The starting design was a 63-residue minibinder with two helices, and it had no reliably predicted way of sitting on its target, Endonuclease III from Bacillota. All structures and binding effects here were computed rather than measured, so they may be mistaken.

Target sequence: MKKSEIPILLSHLEQLYPDASCELVHRNAFELLIAVILSAQCTDKLVNQVTPGLFAKYPKPEDFLSLSQEELENEIRKIGLFRSKAKHILETCQILVSEHNGEVPNDYDALVNLPGVGRKTANVVMSNAFGVPAIAVDTHVNRLSHRLGLTKANNVLGTERDLMRKLPKEKWTFAHHALILHGRRVCFARSPKCEICPMQEICAYFKAEQKNAEKTRSGRR

Starting binder: QEIYLYFSSEEEYYKDYDEFNKKLEKLIEEYYKSGESSELLKIIEEYYIILEAYKEYYEENYG

Co-folded model of the target and the binder:
Amino acid sequence: MKKSEIPILLSHLEQLYPDASCELVHRNAFELLIAVILSAQCTDKLVNQVTPGLFAKYPKPEDFLSLSQEELENEIRKIGLFRSKAKHILETCQILVSEHNGEVPNDYDALVNLPGVGRKTANVVMSNAFGVPAIAVDTHVNRLSHRLGLTKANNVLGTERDLMRKLPKEKWTFAHHALILHGRRVCFARSPKCEICPMQEICAYFKAEQKNAEKTRSGRR
Amino acid sequence: QEIYLYFSSEEEYYKDYDEFNKKLEKLIEEYYKSGESSELLKIIEEYYIILEAYKEYYEENYG
Repeated sequence: MKKSEIPILLSHLEQLYPDASCELVHRNAFELLIAVILSAQCTDKLVNQVTPGLFAKYPKPEDFLSLSQEELENEIRKIGLFRSKAKHILETCQILVSEHNGEVPNDYDALVNLPGVGRKTANVVMSNAFGVPAIAVDTHVNRLSHRLGLTKANNVLGTERDLMRKLPKEKWTFAHHALILHGRRVCFARSPKCEICPMQEICAYFKAEQKNAEKTRSGRR
Repeated sequence: QEIYLYFSSEEEYYKDYDEFNKKLEKLIEEYYKSGESSELLKIIEEYYIILEAYKEYYEENYG
């Protein structure tokens, strides 16, 4: 994607998703941290079905520590990877209580050192709980950034770096959420709805599809 | 491509669901060992589609 096309991309995303924001239901940084851990390789919709009941019972890190791993696994069994997530949540809650006075640290390095918290989770917490601009790469952001031609990187770190270089910093958090919404509603992994996508003229994926269709087309009209 | 699931009982559903989750956990381990490969992330995305099919099946038959 050309540098001159970035404002066009952002304009389309802003028109489609003017209120794009974190879709994970949360009331504070701790609830967000737990929700993002649960959301790893999982849908926000499924996480949001589980977390209101979970946080009603266990609002603080100390409350989670009253659970055995098996008890927490049962609470989150609907969520994929629930065994490893239960282990990580209990370990993270222990660290929050013992090293951070029961509070989520407003510090990227402290976050990324928590069990089950990688670069993506730390960036989401920093941007949505603490207002630090960030853009995280999940399955949707990865697919759309490659399809749109924002990146050719072979890993998440390279994709993240390309997005940060190309997008203005003040737009990172918005673009993260808007790309996720677009990936869920229009630019599906299977059979993307390109016919209703307003970004056709700047989309490398769509241009390639049109070029192939034009080569095989005969007898139009 | 639609994903079609069928289980003769809720017990068979949970057995298969648990086995699928174990496979996904192993795939996630390989993803991090690879340095978060974009190619493996695409495969993981396919597994999320299957995971949603498990949820939909449960809601239709047992929920």

Each candidate was built from, and compared with, the best design up to that point, called the reference.

## Candidate 1: N21R, G35I, K55E

Our calculations indicated that N21R, G35I and K55E together disfavored complex formation. The edits lay in the binder's first helix, connecting loop and second helix, respectively. Neither design had a dependable pose, so contacts could not explain the result. The start remained the reference.

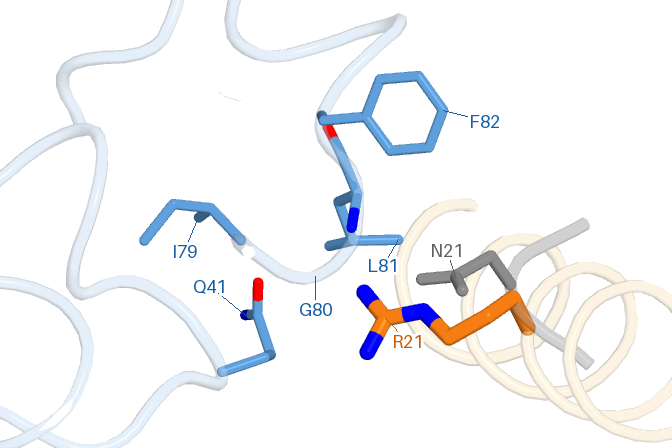
N21R near target Gln41 and Ile79 to Phe82, with the old side chain gray, the new one orange and target residues blue. Dashes in these pictures mark polar contacts in a single prediction; the text counts only contacts that most of the models share.

## Candidate 2: Y4H, Y17F, K55Y

For Y4H, Y17F and K55Y, the predicted binding verdict was strongly favorable. A defined pose emerged, with binder Phe17 in the first helix against target Lys78 and Ile79. Binder Tyr55 hydrogen-bonded to the backbone of target Gln41 and Gly80 and rested on Cys42 and Leu46. Binder His4, in a loop, made no lasting contact. The two helix edits probably mattered most, though neither was tested alone. This became the reference.

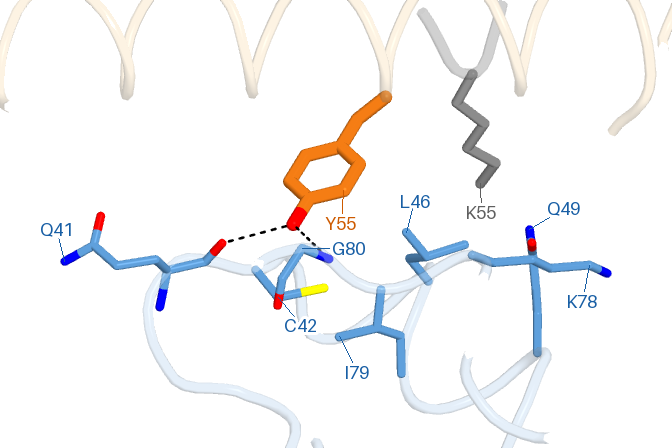
K55Y beside target Gln41, Cys42, Leu46 and Gly80.

## Candidate 3: N21I

The predicted effect of N21I was much weaker binding. Binder Asn21 had touched target Gly80 and Phe82 and hydrogen-bonded to the backbone of Leu81. With isoleucine, the binder could no longer be placed reliably, plausibly because a branched hydrocarbon cannot supply that bond. The edit was dropped.

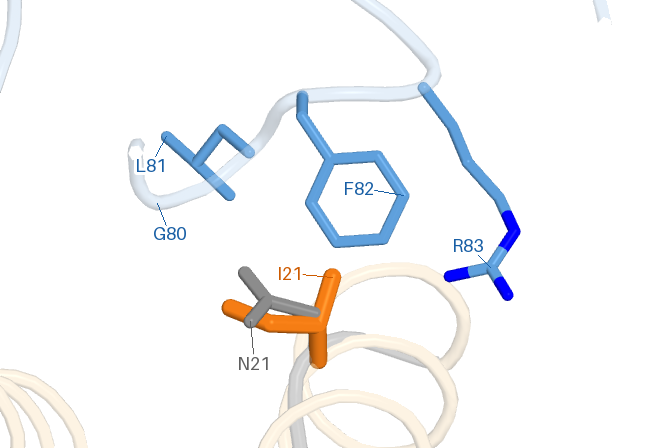
N21I laid onto the earlier pose, near target Gly80, Leu81 and Phe82.

## Candidate 4: Y14L

The Y14L candidate had higher predicted affinity than the reference and replaced it. In the first helix, binder Tyr14 had leaned on target Arg77 and Lys78, whereas leucine met only Arg77. A smaller nonpolar group may have fitted more comfortably, but the contacts alone did not explain the gain.

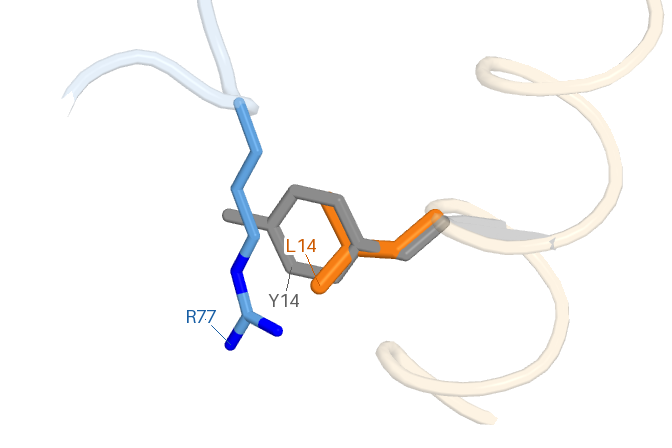
Y14L beside target Arg77, with the old binder laid onto the new pose.

## Candidate 5: L14S

Next came L14S, and the predicted call was sharply reduced binding. Serine, presumably too short and polar, lost the contact with target Arg77. The pose shifted toward target Val156, pulling binder Phe17 off target Ile79 and Gly80 and breaking the salt bridge from binder Asp18 to target Arg83. Leucine stayed.

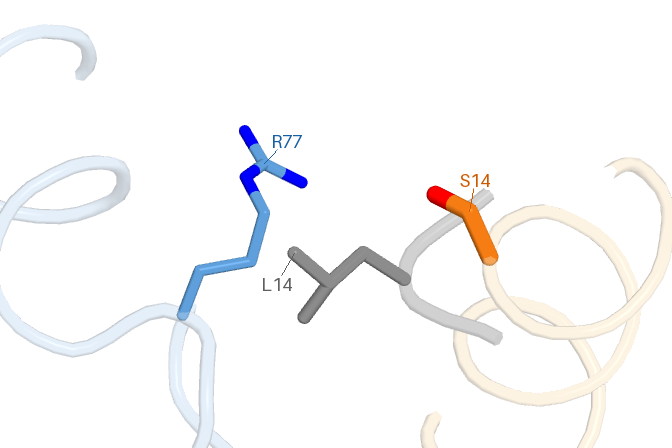
L14S beside target Arg77.

## Candidate 6: F17Y, Y55K

Our calculations indicated that F17Y with Y55K strongly disfavored complex formation. Restoring these two starting residues left no trustworthy pose, even with binder His4 and Leu14 present. That supported binder Phe17 and Tyr55 as an anchoring pair without separating their contributions, and both were kept.

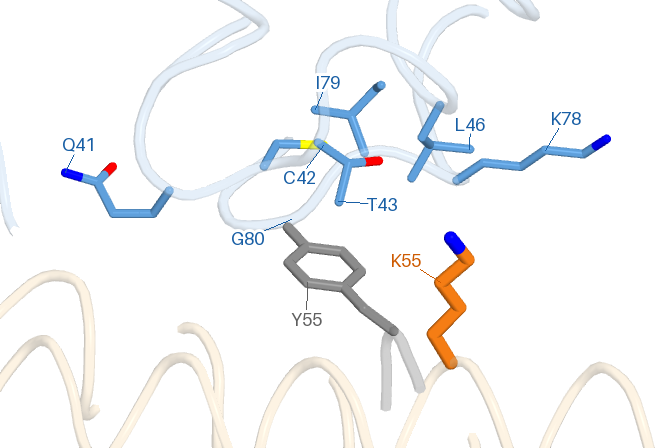
Y55K near target Gln41, Cys42, Leu46 and Gly80.

## Candidate 7: D18E, L24M

For D18E and L24M, both in the first helix, the computed verdict was strongly unfavorable. Binder Glu18 only grazed target Arg83, where aspartate had formed a salt bridge. Binder Met24 brushed target Gln41 and Leu81, where leucine had sat against Leu81. The pose moved and binder Phe17 lost its packing, suggesting that shape mattered even with charge and hydrophobicity preserved. Neither edit was kept.

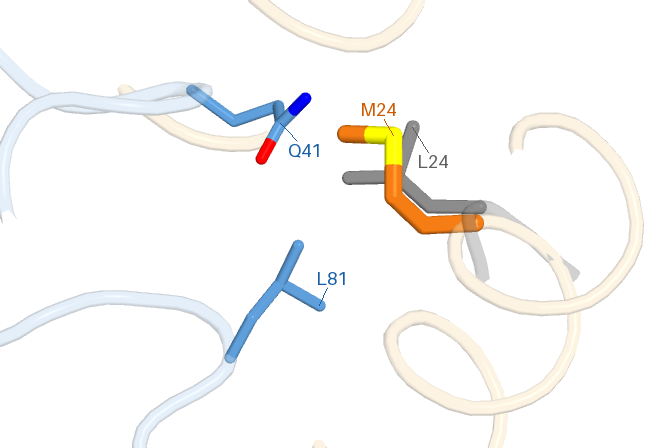
L24M near target Gln41 and Leu81, with the old binder laid onto the new pose.

## Candidate 8: L51F, Y55W, Y58G

The expected effect of L51F, Y55W and Y58G was far weaker binding. In the second helix, binder Leu51 had contacted target Gln41, and binder Tyr58 had contacted target Lys78. No settled pose remained. Added bulk, loss of the binder's Tyr55 hydroxyl or a helix-loosening glycine could each have contributed. The reference stood.

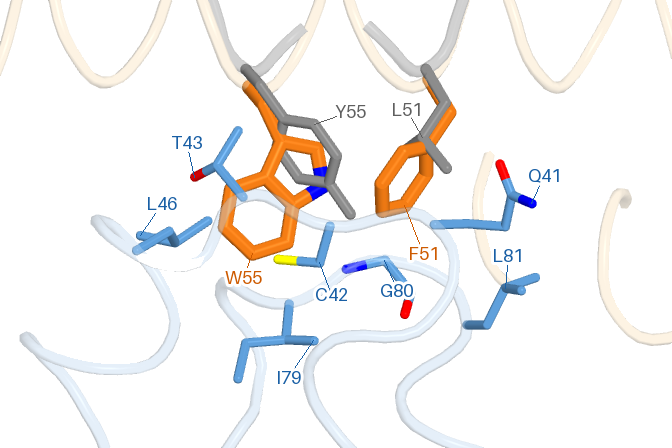
Y55W and L51F laid onto the earlier pose, near target Gln41, Cys42, Leu46 and Gly80.

## Candidate 9: D18H, Y48F, L51A

With D18H, Y48F and L51A, modelled affinity was far below that of the reference. Binder Phe48 kept the tyrosine's contact with target Gln41 and added Thr139. However, binder His18 formed no salt bridge with target Arg83, and binder Ala51 no longer reached target Gln41. Those losses may have driven the accompanying shift in pose, which cost binder Asn21 its hydrogen bond. All three edits were discarded.

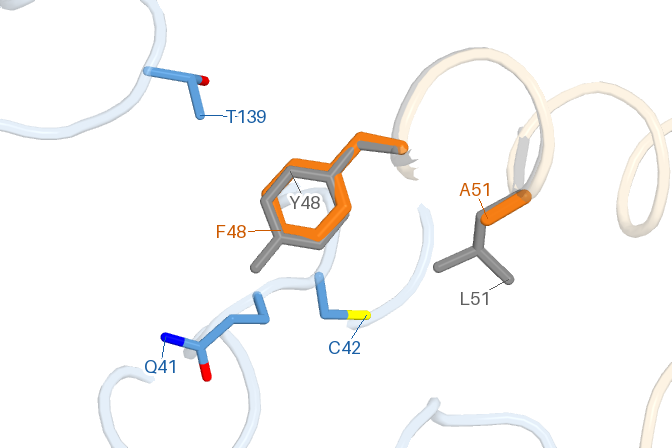
Y48F and L51A near target Gln41, Cys42 and Thr139, with the old binder laid onto the new pose.

## Candidate 10: D18K, E25R, E59Q

On D18K, E25R and E59Q, the predicted call was greatly reduced binding. Binder Asp18 and Glu59 had paired with target Arg83 and Lys45, while binder Glu25 had hydrogen-bonded to the backbone of target Arg83 and Ser84. The candidate had no clear pose, perhaps because two new positive charges faced that arginine. It was set aside.

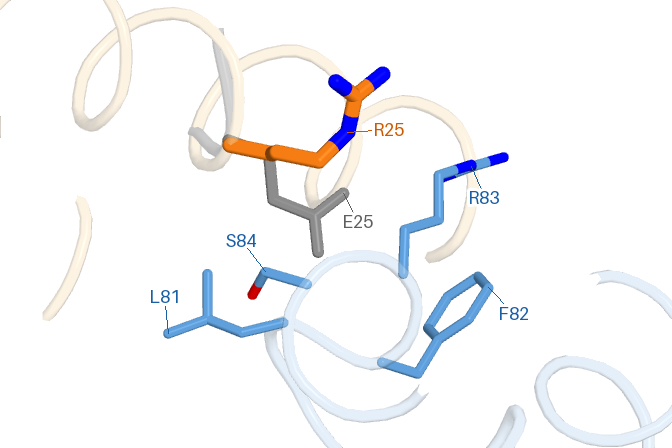
E25R laid onto the earlier pose, near target Leu81 to Ser84.

## Candidate 11: E36G, E52F

Our calculations indicated that E36G with E52F favored complex formation. Binder Glu52 had made no stable contact, but phenylalanine there lay against target Gln41, Cys42 and Thr43. Binder loop position 36 had no steady partner before or after. Surface buried by the new ring was the likelier explanation, although the edits were not separated. Both entered the reference.

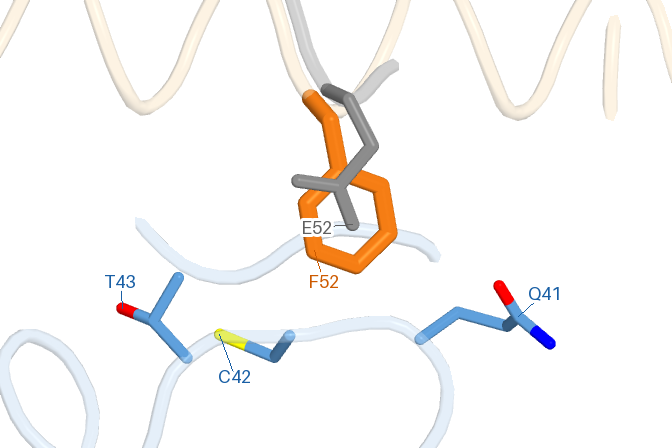
E52F beside target Gln41, Cys42 and Thr43.

## Candidate 12: L14W, F52E, G63A

For L14W, F52E and G63A, the predicted verdict was heavily unfavorable. Binder Trp14 settled on target Lys78, which leucine had only skimmed, and the binder's last residue lost a faint contact with target Gln49. Binder Glu52 gave up the packing on target Gln41 to Thr43. This fitted a useful role for the phenyl ring without isolating it, and the reference was unchanged.

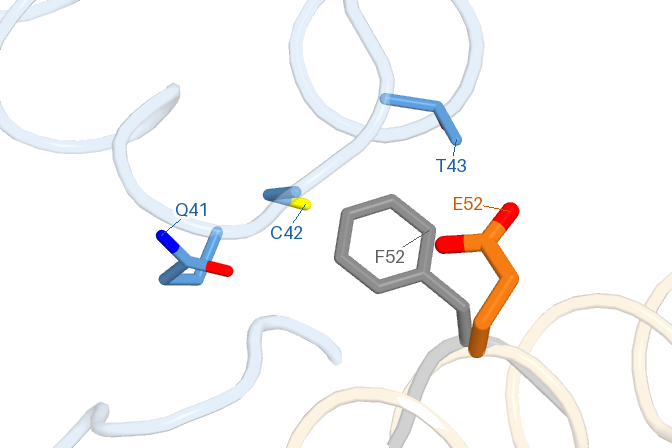
F52E beside target Gln41, Cys42 and Thr43.

## Candidate 13: F17Y, Y48T

F17Y with Y48T was expected to make binding much weaker. Binder Tyr17 gained hydrogen bonds to the backbone of target Lys78 and Gly80 but stopped packing against Ile79. Binder Thr48 still touched target Gln41, while binder Tyr55 and Tyr58 lost packing on target Gln41 and Lys78, respectively. The new bonds apparently did not repay the disturbed fit, and neither edit survived.

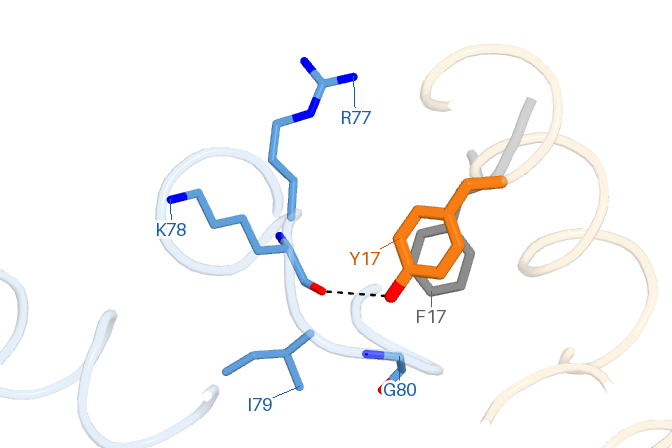
F17Y beside target Arg77 to Gly80.

## Candidate 14: N21Y, Y58W, E59W

The candidate carrying N21Y, Y58W and E59W had far lower predicted affinity than the reference. Large rings replaced binder residues that had bonded to target Leu81, rested on Leu46 and Lys78, and paired with Lys45. No reliable pose was found, possibly through crowding or the loss of polar partners. The reference held.

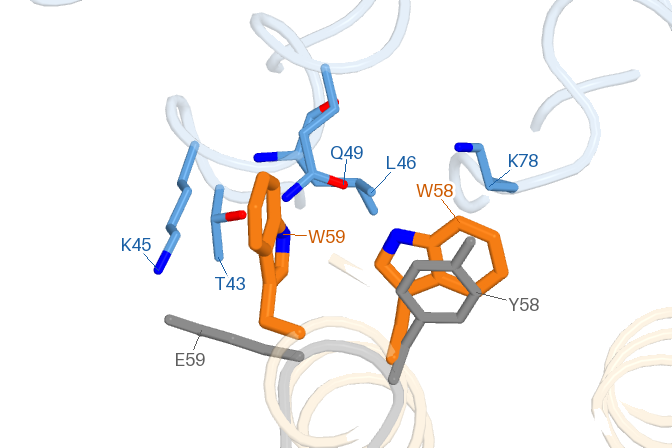
E59W and Y58W laid onto the earlier pose, near target Lys45, Leu46 and Lys78.

## Candidate 15: F17H, L24F

Turning to F17H and L24F, the predicted call was much poorer binding. Binder Phe17 had covered target Lys78 to Gly80, and binder Leu24 had met target Leu81. The pose became uncertain. Histidine may have been too polar for the first patch, or phenylalanine too large for the second. Both were dropped.

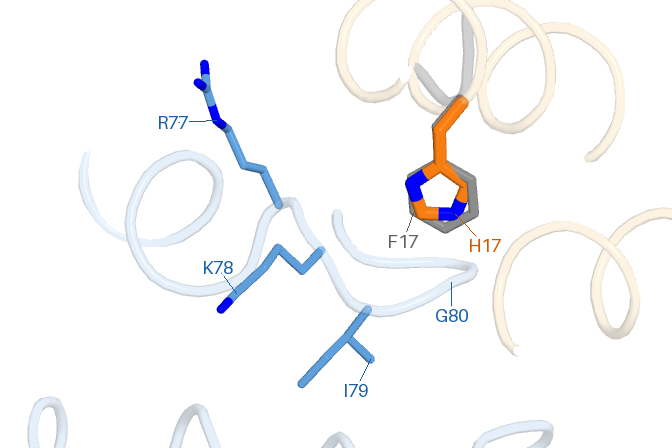
F17H laid onto the earlier pose, near target Arg77 to Gly80.

## Candidate 16: N21L, Y58L, E59G

Our calculations indicated that N21L, Y58L and E59G strongly disfavored complex formation. The binder lost the amide that had bonded to target Leu81, the ring against Leu46 and Lys78, and the charge facing Lys45. As with every other replacement of binder Asn21, no dependable pose resulted, though all three edits could have shared the blame. None was carried forward.

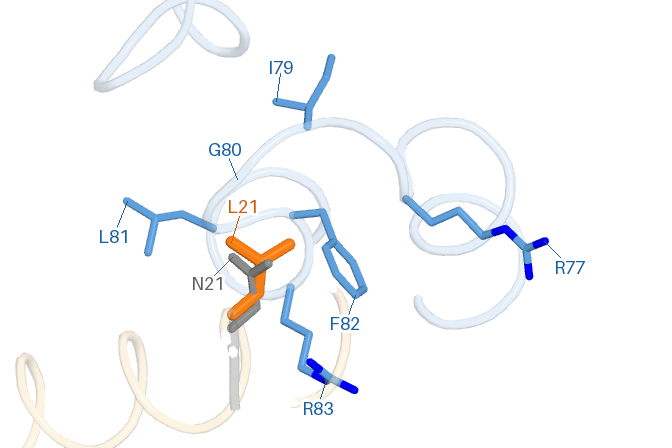
N21L laid onto the earlier pose, near target Gly80, Leu81 and Phe82.

## Candidate 17: F52Y, E59Q

For F52Y and E59Q, the computed binding verdict was about neutral. Binder Tyr52 kept the ring contacts and added a hydrogen bond to the backbone of target Cys42. Binder Gln59 still lay against target Lys45 but lost the salt bridge. The gain and loss may have cancelled, or both may have been small. The reference was retained.

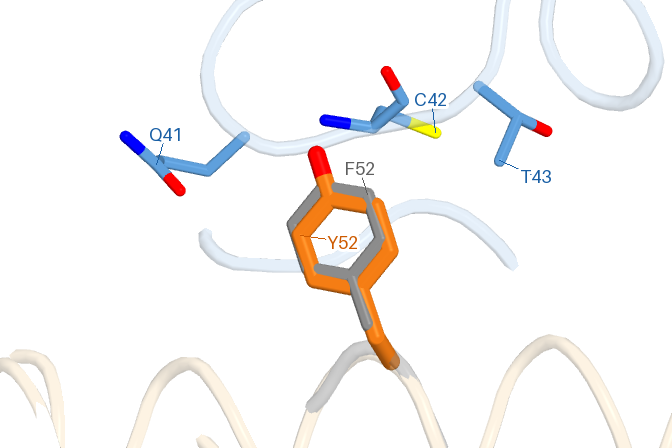
F52Y beside target Gln41, Cys42 and Thr43.

## Candidate 18: D18Y, Y48D, Y55W

The expected effect of D18Y, Y48D and Y55W was far weaker binding. These edits removed the acid paired with target Arg83, a ring against target Gln41 and the hydroxyl suited to bonding with the target backbone. The binder could not be placed with confidence, and any of those losses might have been responsible. The edits were discarded.

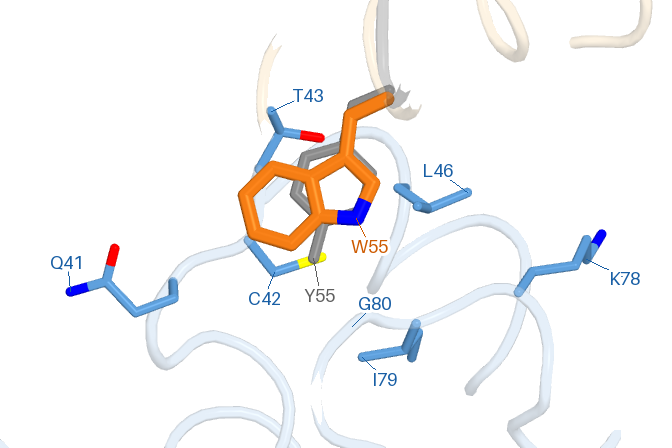
Y55W laid onto the earlier pose, near target Gln41, Cys42, Leu46 and Gly80.

## The resulting design

Candidate 11 was the best overall, carrying Y4H, Y14L, Y17F, E36G, E52F and K55Y. It had a confidently modelled interface and was predicted to bind far better than the start.

Final binder: QEIHLYFSSEEEYLKDFDEFNKKLEKLIEEYYKSGGSSELLKIIEEYYIILFAYYEYYEENYG

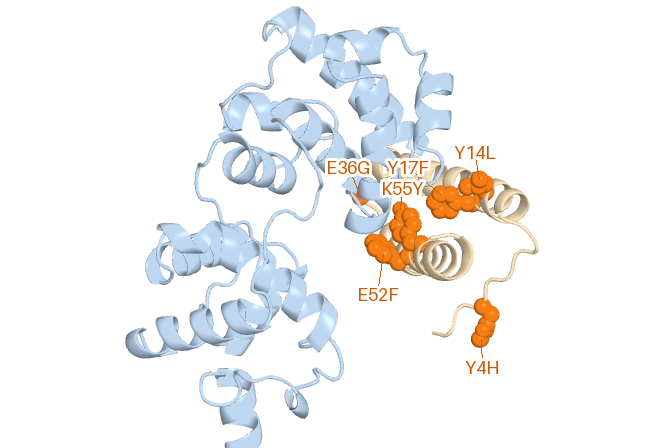
The whole final complex, with the target pale blue, the binder pale orange and side chains that differ from the start as orange spheres.

## What the predictions favored

The predictions favored a first helix fitted closely to target Lys78 through Ser84. On the binder, that meant a nonpolar ring at Phe17, a small amide at Asn21 to bond with the target backbone, and aliphatic Leu24 and Ile28 against target Leu81. The binder's acidic Asp18 and Glu25 engaged the side chain and backbone of target Arg83. At binder position 14, leucine did better than tyrosine or serine despite making little contact in the end.

On the second helix, they favored aromatic binder residues around target Gln41 to Leu46: Tyr48, Phe52, Tyr58 and Tyr55, which linked two target loops through hydrogen bonds. Binder Glu59 paired with target Lys45, although glutamine there was tolerated alongside tyrosine at 52.

The clearest things to avoid, judging by single edits, were isoleucine at binder position 21 and serine at 14. Combined edits also argued against polar rings at 17, replacing Asp18, Leu24 or Tyr55 even with similar residues, and adding positive charge opposite target Arg83.